Reshaping a nanobody against a DUF2158 domain-containing protein

A glutamate stands out on this site, in a loop just past the end of a strand, with another acidic residue on either side. It belongs to the target, a DUF2158 domain-containing protein, and next to it lies a more hydrophobic strand surface of methionine, alanine and valine. The binder is a nanobody. Every structure and binding effect described here comes from computation, not measurement.

Target sequence: MSDPKLLDSKNQVVALGDIVRVVTLSKKFIKSFPEEERILIESMIGNFFKVMAIDEEGQPCVMREWHDEHGLLQTHVIALDPEEMEKI

Starting nanobody: QVQLQESGGGLVQPGGSLRLSCAASGSSIIGLVVGWYRQAPGKQREPVAISYTNGSTNYAEPVKGRFTISRDNAQNKVYLQMNSLKPEDTAVYYCWLLDKPRRYGSWGQGTQVTVSS

Co-folded model of the target and the binder:
Amino acid sequence: MSDPKLLDSKNQVVALGDIVRVVTLSKKFIKSFPEEERILIESMIGNFFKVMAIDEEGQPCVMREWHDEHGLLQTHVIALDPEEMEKI
Amino acid sequence: QVQLQESGGGLVQPGGSLRLSCAASGSSIIGLVVGWYRQAPGKQREPVAISYTNGSTNYAEPVKGRFTISRDNAQNKVYLQMNSLKPEDTAVYYCWLLDKPRRYGSWGQGTQVTVSS
């Protein structure tokens, strides 16, 4: 049986390199980010991301790239719960 | 603030081998998740190999059995041994580490690997 943390909202196995749609993110999670970054995190909902890592707890992680006020590339790394994603 | 610098890329024939190095400065890699990613022209950056703090690793399907990620904590370096190289492995390879509790990642500048006759 697959590790429950590696399943998506439709009970499909999620692996490194798969494409997932971010279905939902909790308001508590979004508010844990600095205020100026929250709209970027919210914008992930409904969009498609490649699973870029599996964390040490077995959760699929996606990444959102953005450029800060100095023009430097920054990357949010977001671990997803099963209910938060749907594998394509 | 951590700085990452890749080296070891180059031109190699199909079936050949290369060893990429990533020198980290500004912080120890001990206790950090590190990895290698690649980006071919016109494609999105994709994961290649990830080394976790507990010693486990994860590899993308196209490279399993051919590539090996490793660390040298004493020299603060991460390596990618690439064997049995194929033309489809041609890409810029980036070193990566997780900068804070898995919410921010940091990238190196990249090193070009070209596999061609």

Numbering runs sequentially along each chain, without an antibody scheme. Initially, the nanobody's CDR2 meets that glutamate, target Glu56, through Tyr52 and Thr53. Its framework residues Tyr37, Pro47 and Trp107 cover target Leu16, Met52 and Met63, while CDR3 forms backbone hydrogen bonds with target Thr75 and Val77. Each candidate carries swaps in the nanobody and is compared with the template, the leading design at that point.

The first candidate, R102Y in CDR3, is predicted to leave binding about the same. Arg102 rests against target Asp55, whereas the tyrosine only grazes Glu56 and Val77. The arginine has no salt bridge to lose, which may be why its charge is dispensable.

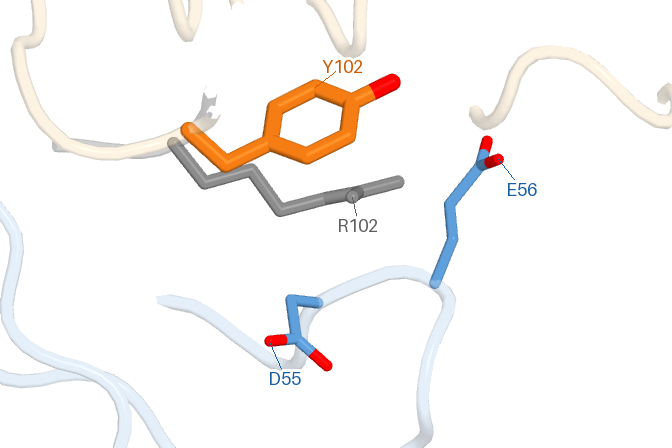
R102Y near target Asp55 and Glu56, with the old side chain gray, the new one orange and target residues blue. These views use one predicted model apiece and draw its polar contacts as dashes; the text goes by what most predictions agree on, which may be fewer bonds.

Y52L, N54S and Y59L, all in CDR2, together make little predicted difference to binding. Tyr52 hydrogen-bonds to the target's Ile54 backbone and lies along Ile54 to Glu56; leucine cannot make that side-chain bond and meets only Glu56. Positions 54 and 59 remain peripheral. A new contact from nanobody Trp96 to target Ala53 may compensate.

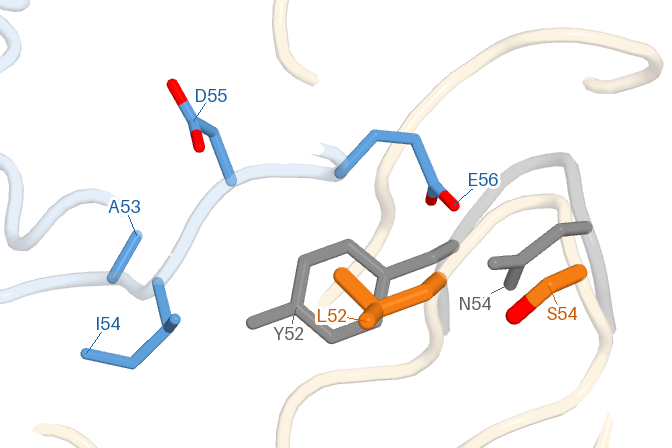
Y52L and N54S beside target Ala53, Ile54, Asp55 and Glu56.

Combining I50T in CDR2 with R102G and Y104E in CDR3 is predicted to impair binding. No reliable complex emerges, so only the old contacts offer clues. Ile50 covers target Ala53, Arg102 meets Asp55, and Tyr104 touches His76 and hydrogen-bonds to Glu37. A glutamate facing Glu37 could be repelled, though the swaps cannot be separated.

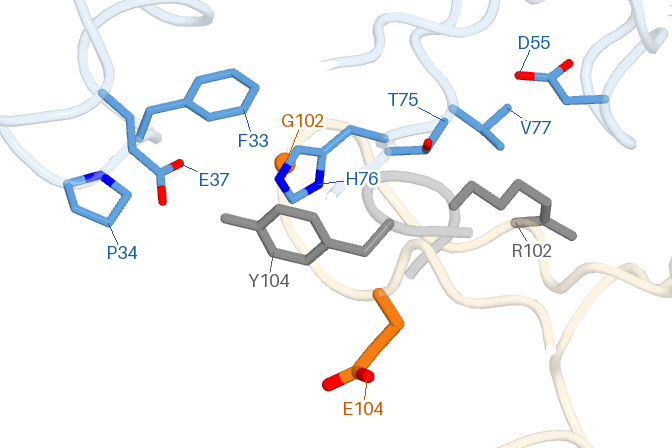
Y104E and R102G with target Glu37, Asp55 and His76.

With I50V in CDR2 and L98Y and R103G in CDR3, predicted binding holds level. Val50 falls short of target Ala53, and Tyr98 takes over leucine's contact with Val77. Gly103 gives up arginine's contacts with target Ser32 and Phe33 but keeps the backbone bond to Val77, suggesting that the main chain matters more here. Nanobody Trp107 gains a hydrogen bond to target Glu65.

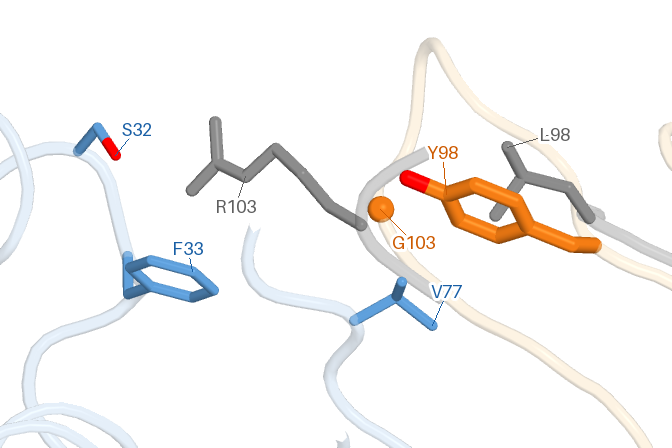
R103G and L98Y near target Ser32, Phe33 and Val77.

L98F alone has no clear effect on predicted binding. The ring trades target Val77 for Asp55, Cys61 and Ala79, and the nanobody repositions. Its Lys100 gains a salt bridge to target Glu57, while its Tyr37 and Pro47 let go of Met52 and Leu16, respectively. The gains and losses seem to cancel.

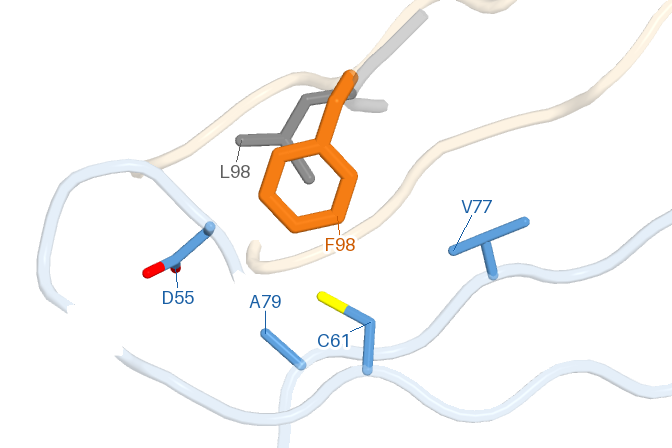
L98F with target Asp55, Cys61, Val77 and Ala79, the old binder overlaid on the new pose.

The CDR2 swaps I50V, Y52V and T53L are predicted to be roughly neutral. Val50 reaches target Leu16 as well as Ala53, and Val52 stays against Asp55 and Glu56 without the bond to Ile54. Leu53 loses threonine's hydrogen bonds to Glu56. Added nonpolar contact, including nanobody Asn58 against target Ile54, may offset the missing bonds.

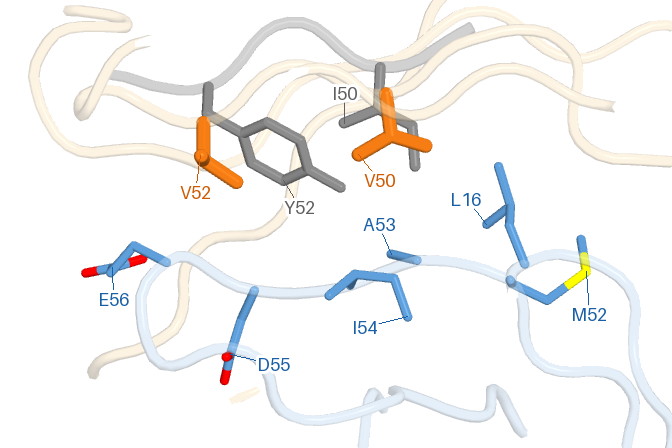
Y52V and I50V beside target Leu16, Ala53, Asp55 and Glu56.

For T53N in CDR2, the prediction is essentially unchanged binding. Asparagine reproduces threonine's backbone and side-chain hydrogen bonds to target Glu56, as an amide can donate to a carboxylate much as a hydroxyl does. The starting design remains the template.

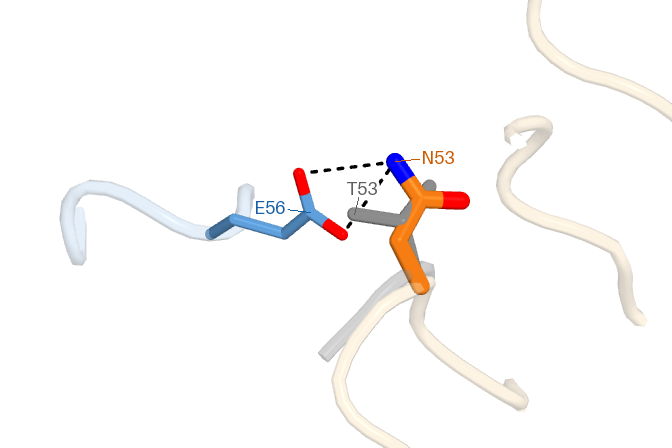
T53N next to target Glu56.

Y59L in CDR2, joined by R102Q and G105E in CDR3, is predicted to impair binding severely. The complex cannot be placed with confidence. Tyr59 has only a faint contact with target Leu16, and Arg102 has already proved replaceable. That casts suspicion on position 105, where glycine forms a backbone bond with target Thr75 and glutamate would bring charge near hydrophobic Met63 and Val77.

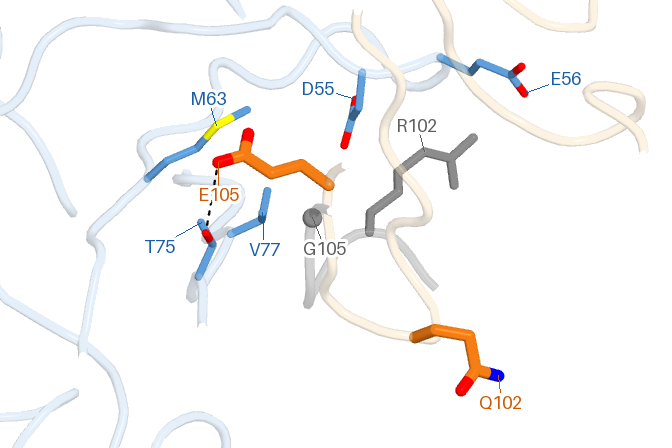
G105E and R102Q with target Asp55, Met63, Thr75 and Val77.

I30S in CDR1, Y52R in CDR2 and Y104T in CDR3 are together predicted to improve binding. Position 30 stays off the target. Arg52 hydrogen-bonds to the backbone of both target Ile54 and Asp55, bringing positive charge to the acidic loop. Thr104 leaves target Glu37 and His76 for Phe33 and the Val77 backbone. As the nanobody resettles, its Lys100 forms salt bridges with Asp55 and Glu57, although its Thr53 and Gly105 lose backbone bonds. Better charge matching is a plausible cause, but no swap is isolated. All three enter the template.

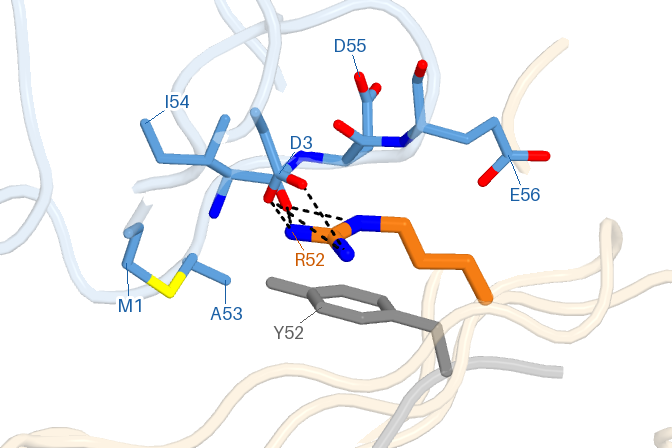
Y52R beside target Ile54, Asp55 and Glu56.

Predicted binding is impaired by S28T in CDR1 with R52Y and N54D in CDR2. No dependable arrangement is found. Ser28 lies away from the interface, but the other swaps remove Arg52 from the target's acidic loop and put an aspartate where Asn54 touches Glu56. Both probably worsen the charge match.

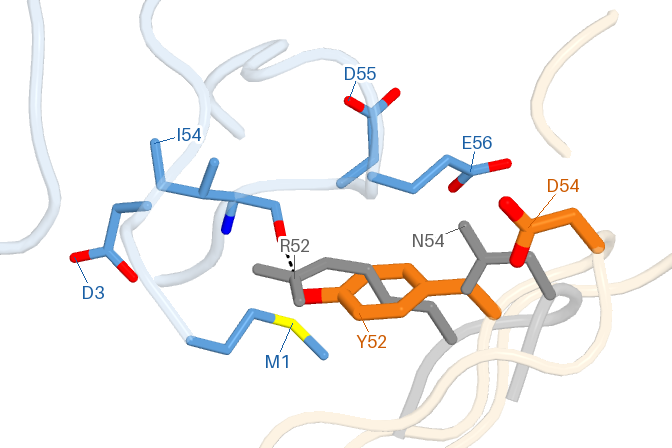
R52Y and N54D near target Ile54, Asp55 and Glu56.

The candidate carrying G31T in CDR1, R52Y in CDR2 and T104F in CDR3 is predicted to impair binding. Position 31 remains out of contact. In an altered pose, Tyr52 keeps the bond to target Ile54 but not to Asp55, and Phe104 exchanges threonine's contacts with Phe33 and Val77 for a backbone bond to Gln74. This fits a preference for Arg52, Thr104 or both.

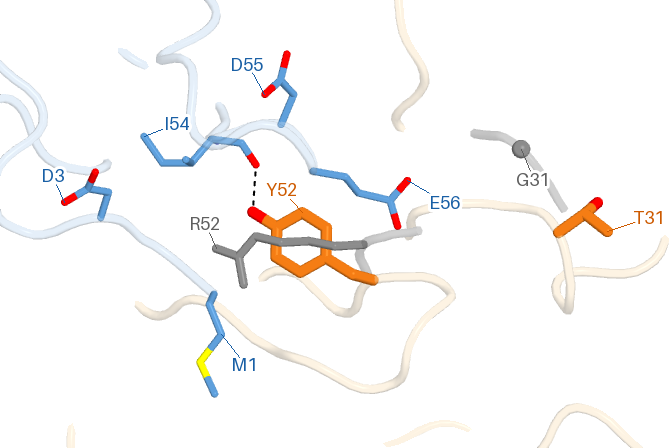
R52Y and G31T, with target Ile54, Asp55 and Glu56.

V33H in CDR1, plus W96I and L98W in CDR3, impairs binding in the prediction. His33, like valine, only skims target Glu56. Trp98 extends leucine's contact with Val77 and Ala79 to Cys61 and Ile78, but Ile96 loses tryptophan's reach across Ala53, Met63 and Val77. The nanobody moves, and its Tyr37 and Pro47 leave target Met52. Bulk at 98 apparently cannot replace this broad hydrophobic cover.

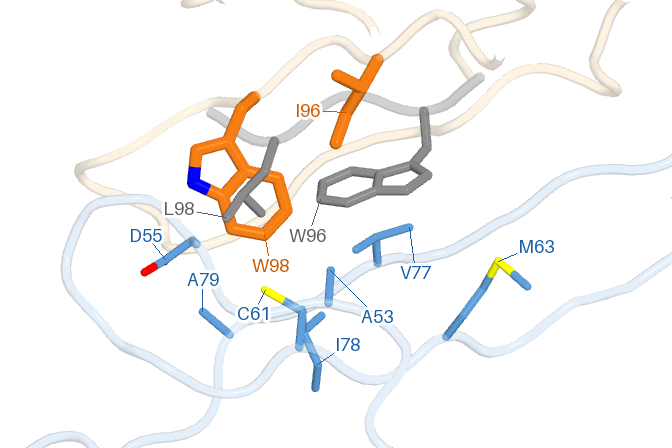
L98W and W96I facing target Ala53, Cys61, Met63, Val77, Ile78 and Ala79.

On its own, the CDR3 swap L98Y is predicted to impair binding greatly. Leucine fits against target Val77 and Ala79; with tyrosine, no trustworthy complex is obtained. The same swap was tolerated earlier among other changes, so its effect seems to depend on its surroundings, and the contacts do not explain this drop.

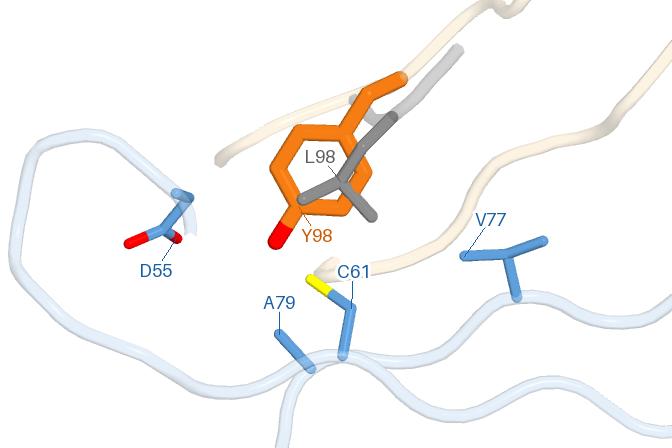
L98Y near target Asp55, Cys61, Val77 and Ala79.

T53V and N58R in CDR2, with S106T in CDR3, bring a large predicted impairment of binding. The model settles on no credible placement. Valine lacks the hydroxyl that Thr53 offers target Glu56, but leucine was tolerated there in an earlier candidate. Asn58 only brushes the target's N-terminus and Ser106 brushes Thr75 and Val77, so crowding by their larger replacements is also possible.

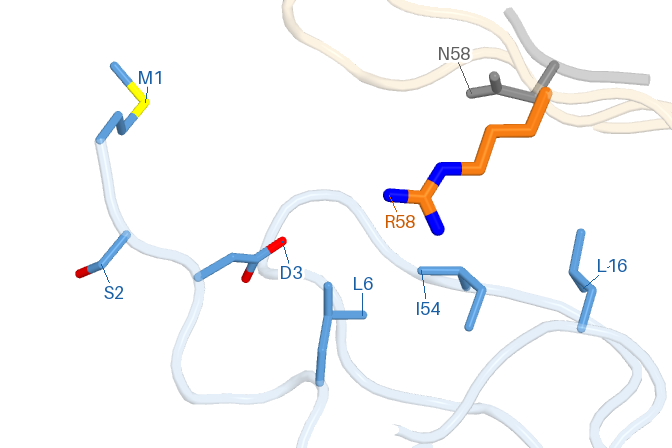
N58R near target Met1, Ser2, Asp3 and Ile54.

Next come L32Y in CDR1, Y59F in CDR2 and L98Y in CDR3, a combination predicted to improve binding. Tyr32 comes just within reach of target Glu56, which leucine did not, and Phe59 makes a light touch on Leu16 instead of Met1. Tyr98 keeps Val77 and trades Ala79 for Asp55. Since L98Y alone fared so poorly on this template, one or both companions appear to accommodate it, though their faint contacts do not show how. This candidate becomes the template.

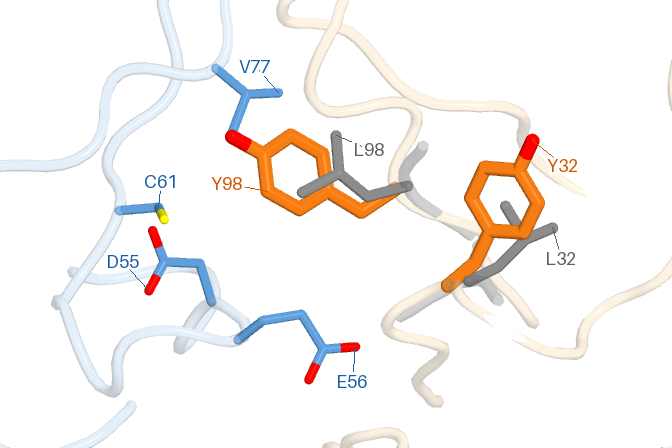
L98Y and L32Y with target Asp55, Glu56 and Val77, the old binder overlaid on the new pose.

V33R in CDR1 is predicted to impair binding sharply. Val33 now nestles against target Asp55 and Glu56, and the arginine variant yields no convincing complex. Its charge should suit these neighbours, so the likelier problem is too little room for a long side chain.

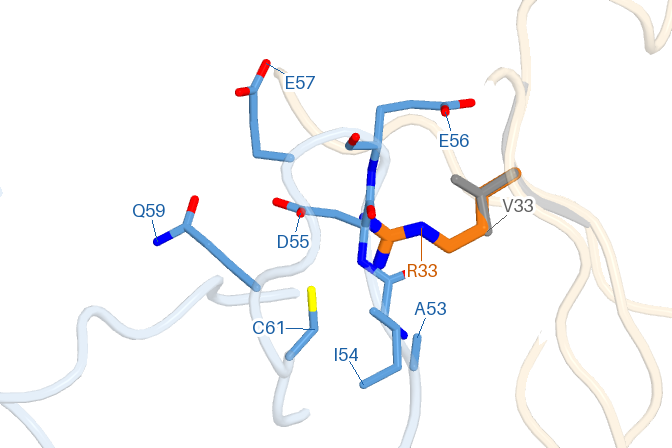
V33R beside target Asp55, Glu56 and Glu57, the variant overlaid on the earlier design's pose.

Predicted binding hardly moves with G105W in CDR3. Where glycine just grazes target Val77, tryptophan covers Met52, Met63 and Val77 and makes a backbone bond to Thr75. However, nanobody Trp96 loses Met63 and Tyr37 loses its bond to Met52. The ring seems largely to take over surface already in use, and the template stays.

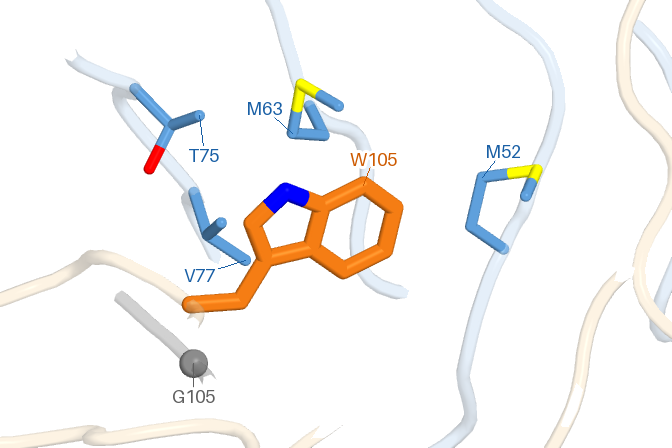
G105W against target Met52, Met63, Thr75 and Val77.

I50S and T53D in CDR2, together with K100Q in CDR3, are predicted to impair binding heavily. Ser50 loses isoleucine's hold on target Leu16 and Ala53. Asp53 loses threonine's bonds to Glu56, plausibly through repulsion, and Gln100 reduces the salt bridge with Asp55 to a neutral hydrogen bond. The nanobody slides and its Tyr37 leaves target Met52; a new salt bridge from Arg52 to Glu56 evidently does not make up for these losses.

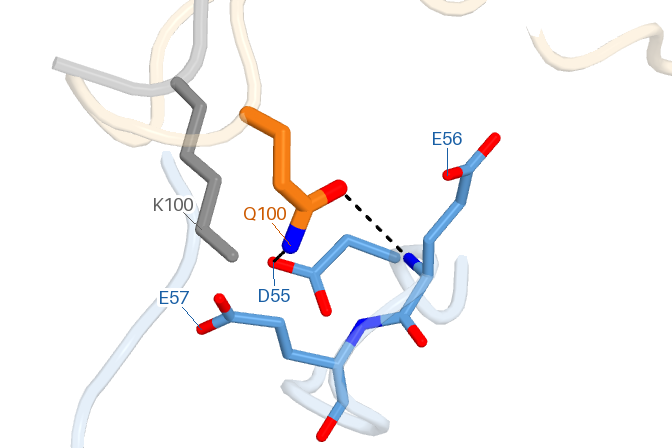
K100Q near target Asp55, Glu56 and Glu57, the old binder overlaid on the new pose.

The single CDR2 swap T53S is predicted to improve binding. Serine keeps the backbone and side-chain hydrogen bonds to target Glu56 while shedding threonine's methyl group and its packing contact. Nanobody Val33 gains a backbone bond to Glu56, perhaps because the smaller neighbour lets the glutamate settle closer. The swap is kept.

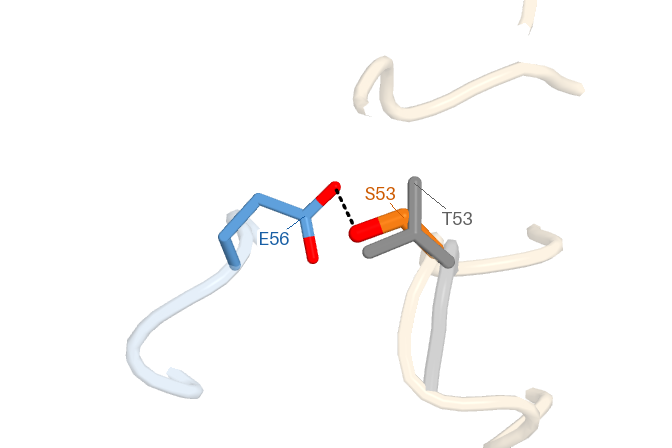
T53S next to target Glu56.

This last template is the best design overall, carrying I30S, L32Y, Y52R, T53S, Y59F, L98Y and Y104T. It is predicted to bind far better than the start, with moderate confidence in the modelled interface.

Final nanobody: QVQLQESGGGLVQPGGSLRLSCAASGSSISGYVVGWYRQAPGKQREPVAISRSNGSTNFAEPVKGRFTISRDNAQNKVYLQMNSLKPEDTAVYYCWLYDKPRRTGSWGQGTQVTVSS

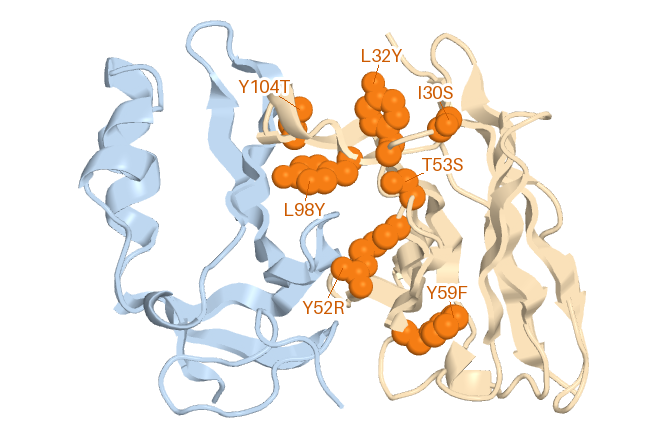
The final complex, with the target pale blue, the binder pale orange and side chains that differ from the start as orange spheres.

At the target's acidic loop, the predictions favor hydrogen-bond donors and well-placed positive charge: serine at nanobody position 53 and a compact valine at 33 for Glu56, arginine at 52 along the Asp55 backbone, and lysine at 100 for Glu57. Over target Leu16, Met52, Ala53 and Met63, they favor keeping the hydrophobic cover of nanobody Tyr37, Pro47, Ile50, Trp96 and Trp107. CDR3 completes the interface with the backbone of position 103 paired to target Val77, Thr104 bonded to the Thr75 backbone, and Tyr98 against Val77, the last favored only alongside the swaps at 32 and 59. Apart from serine at 53 and valine at 33, these preferences rest on combined swaps or retained contacts.

The predictions argue against arginine at 33 and against tyrosine at 98 without suitable companions. More tentatively, they discourage acidic side chains at 53, 54, 104 or 105, small polar ones at 50, and giving up the tryptophan at 96.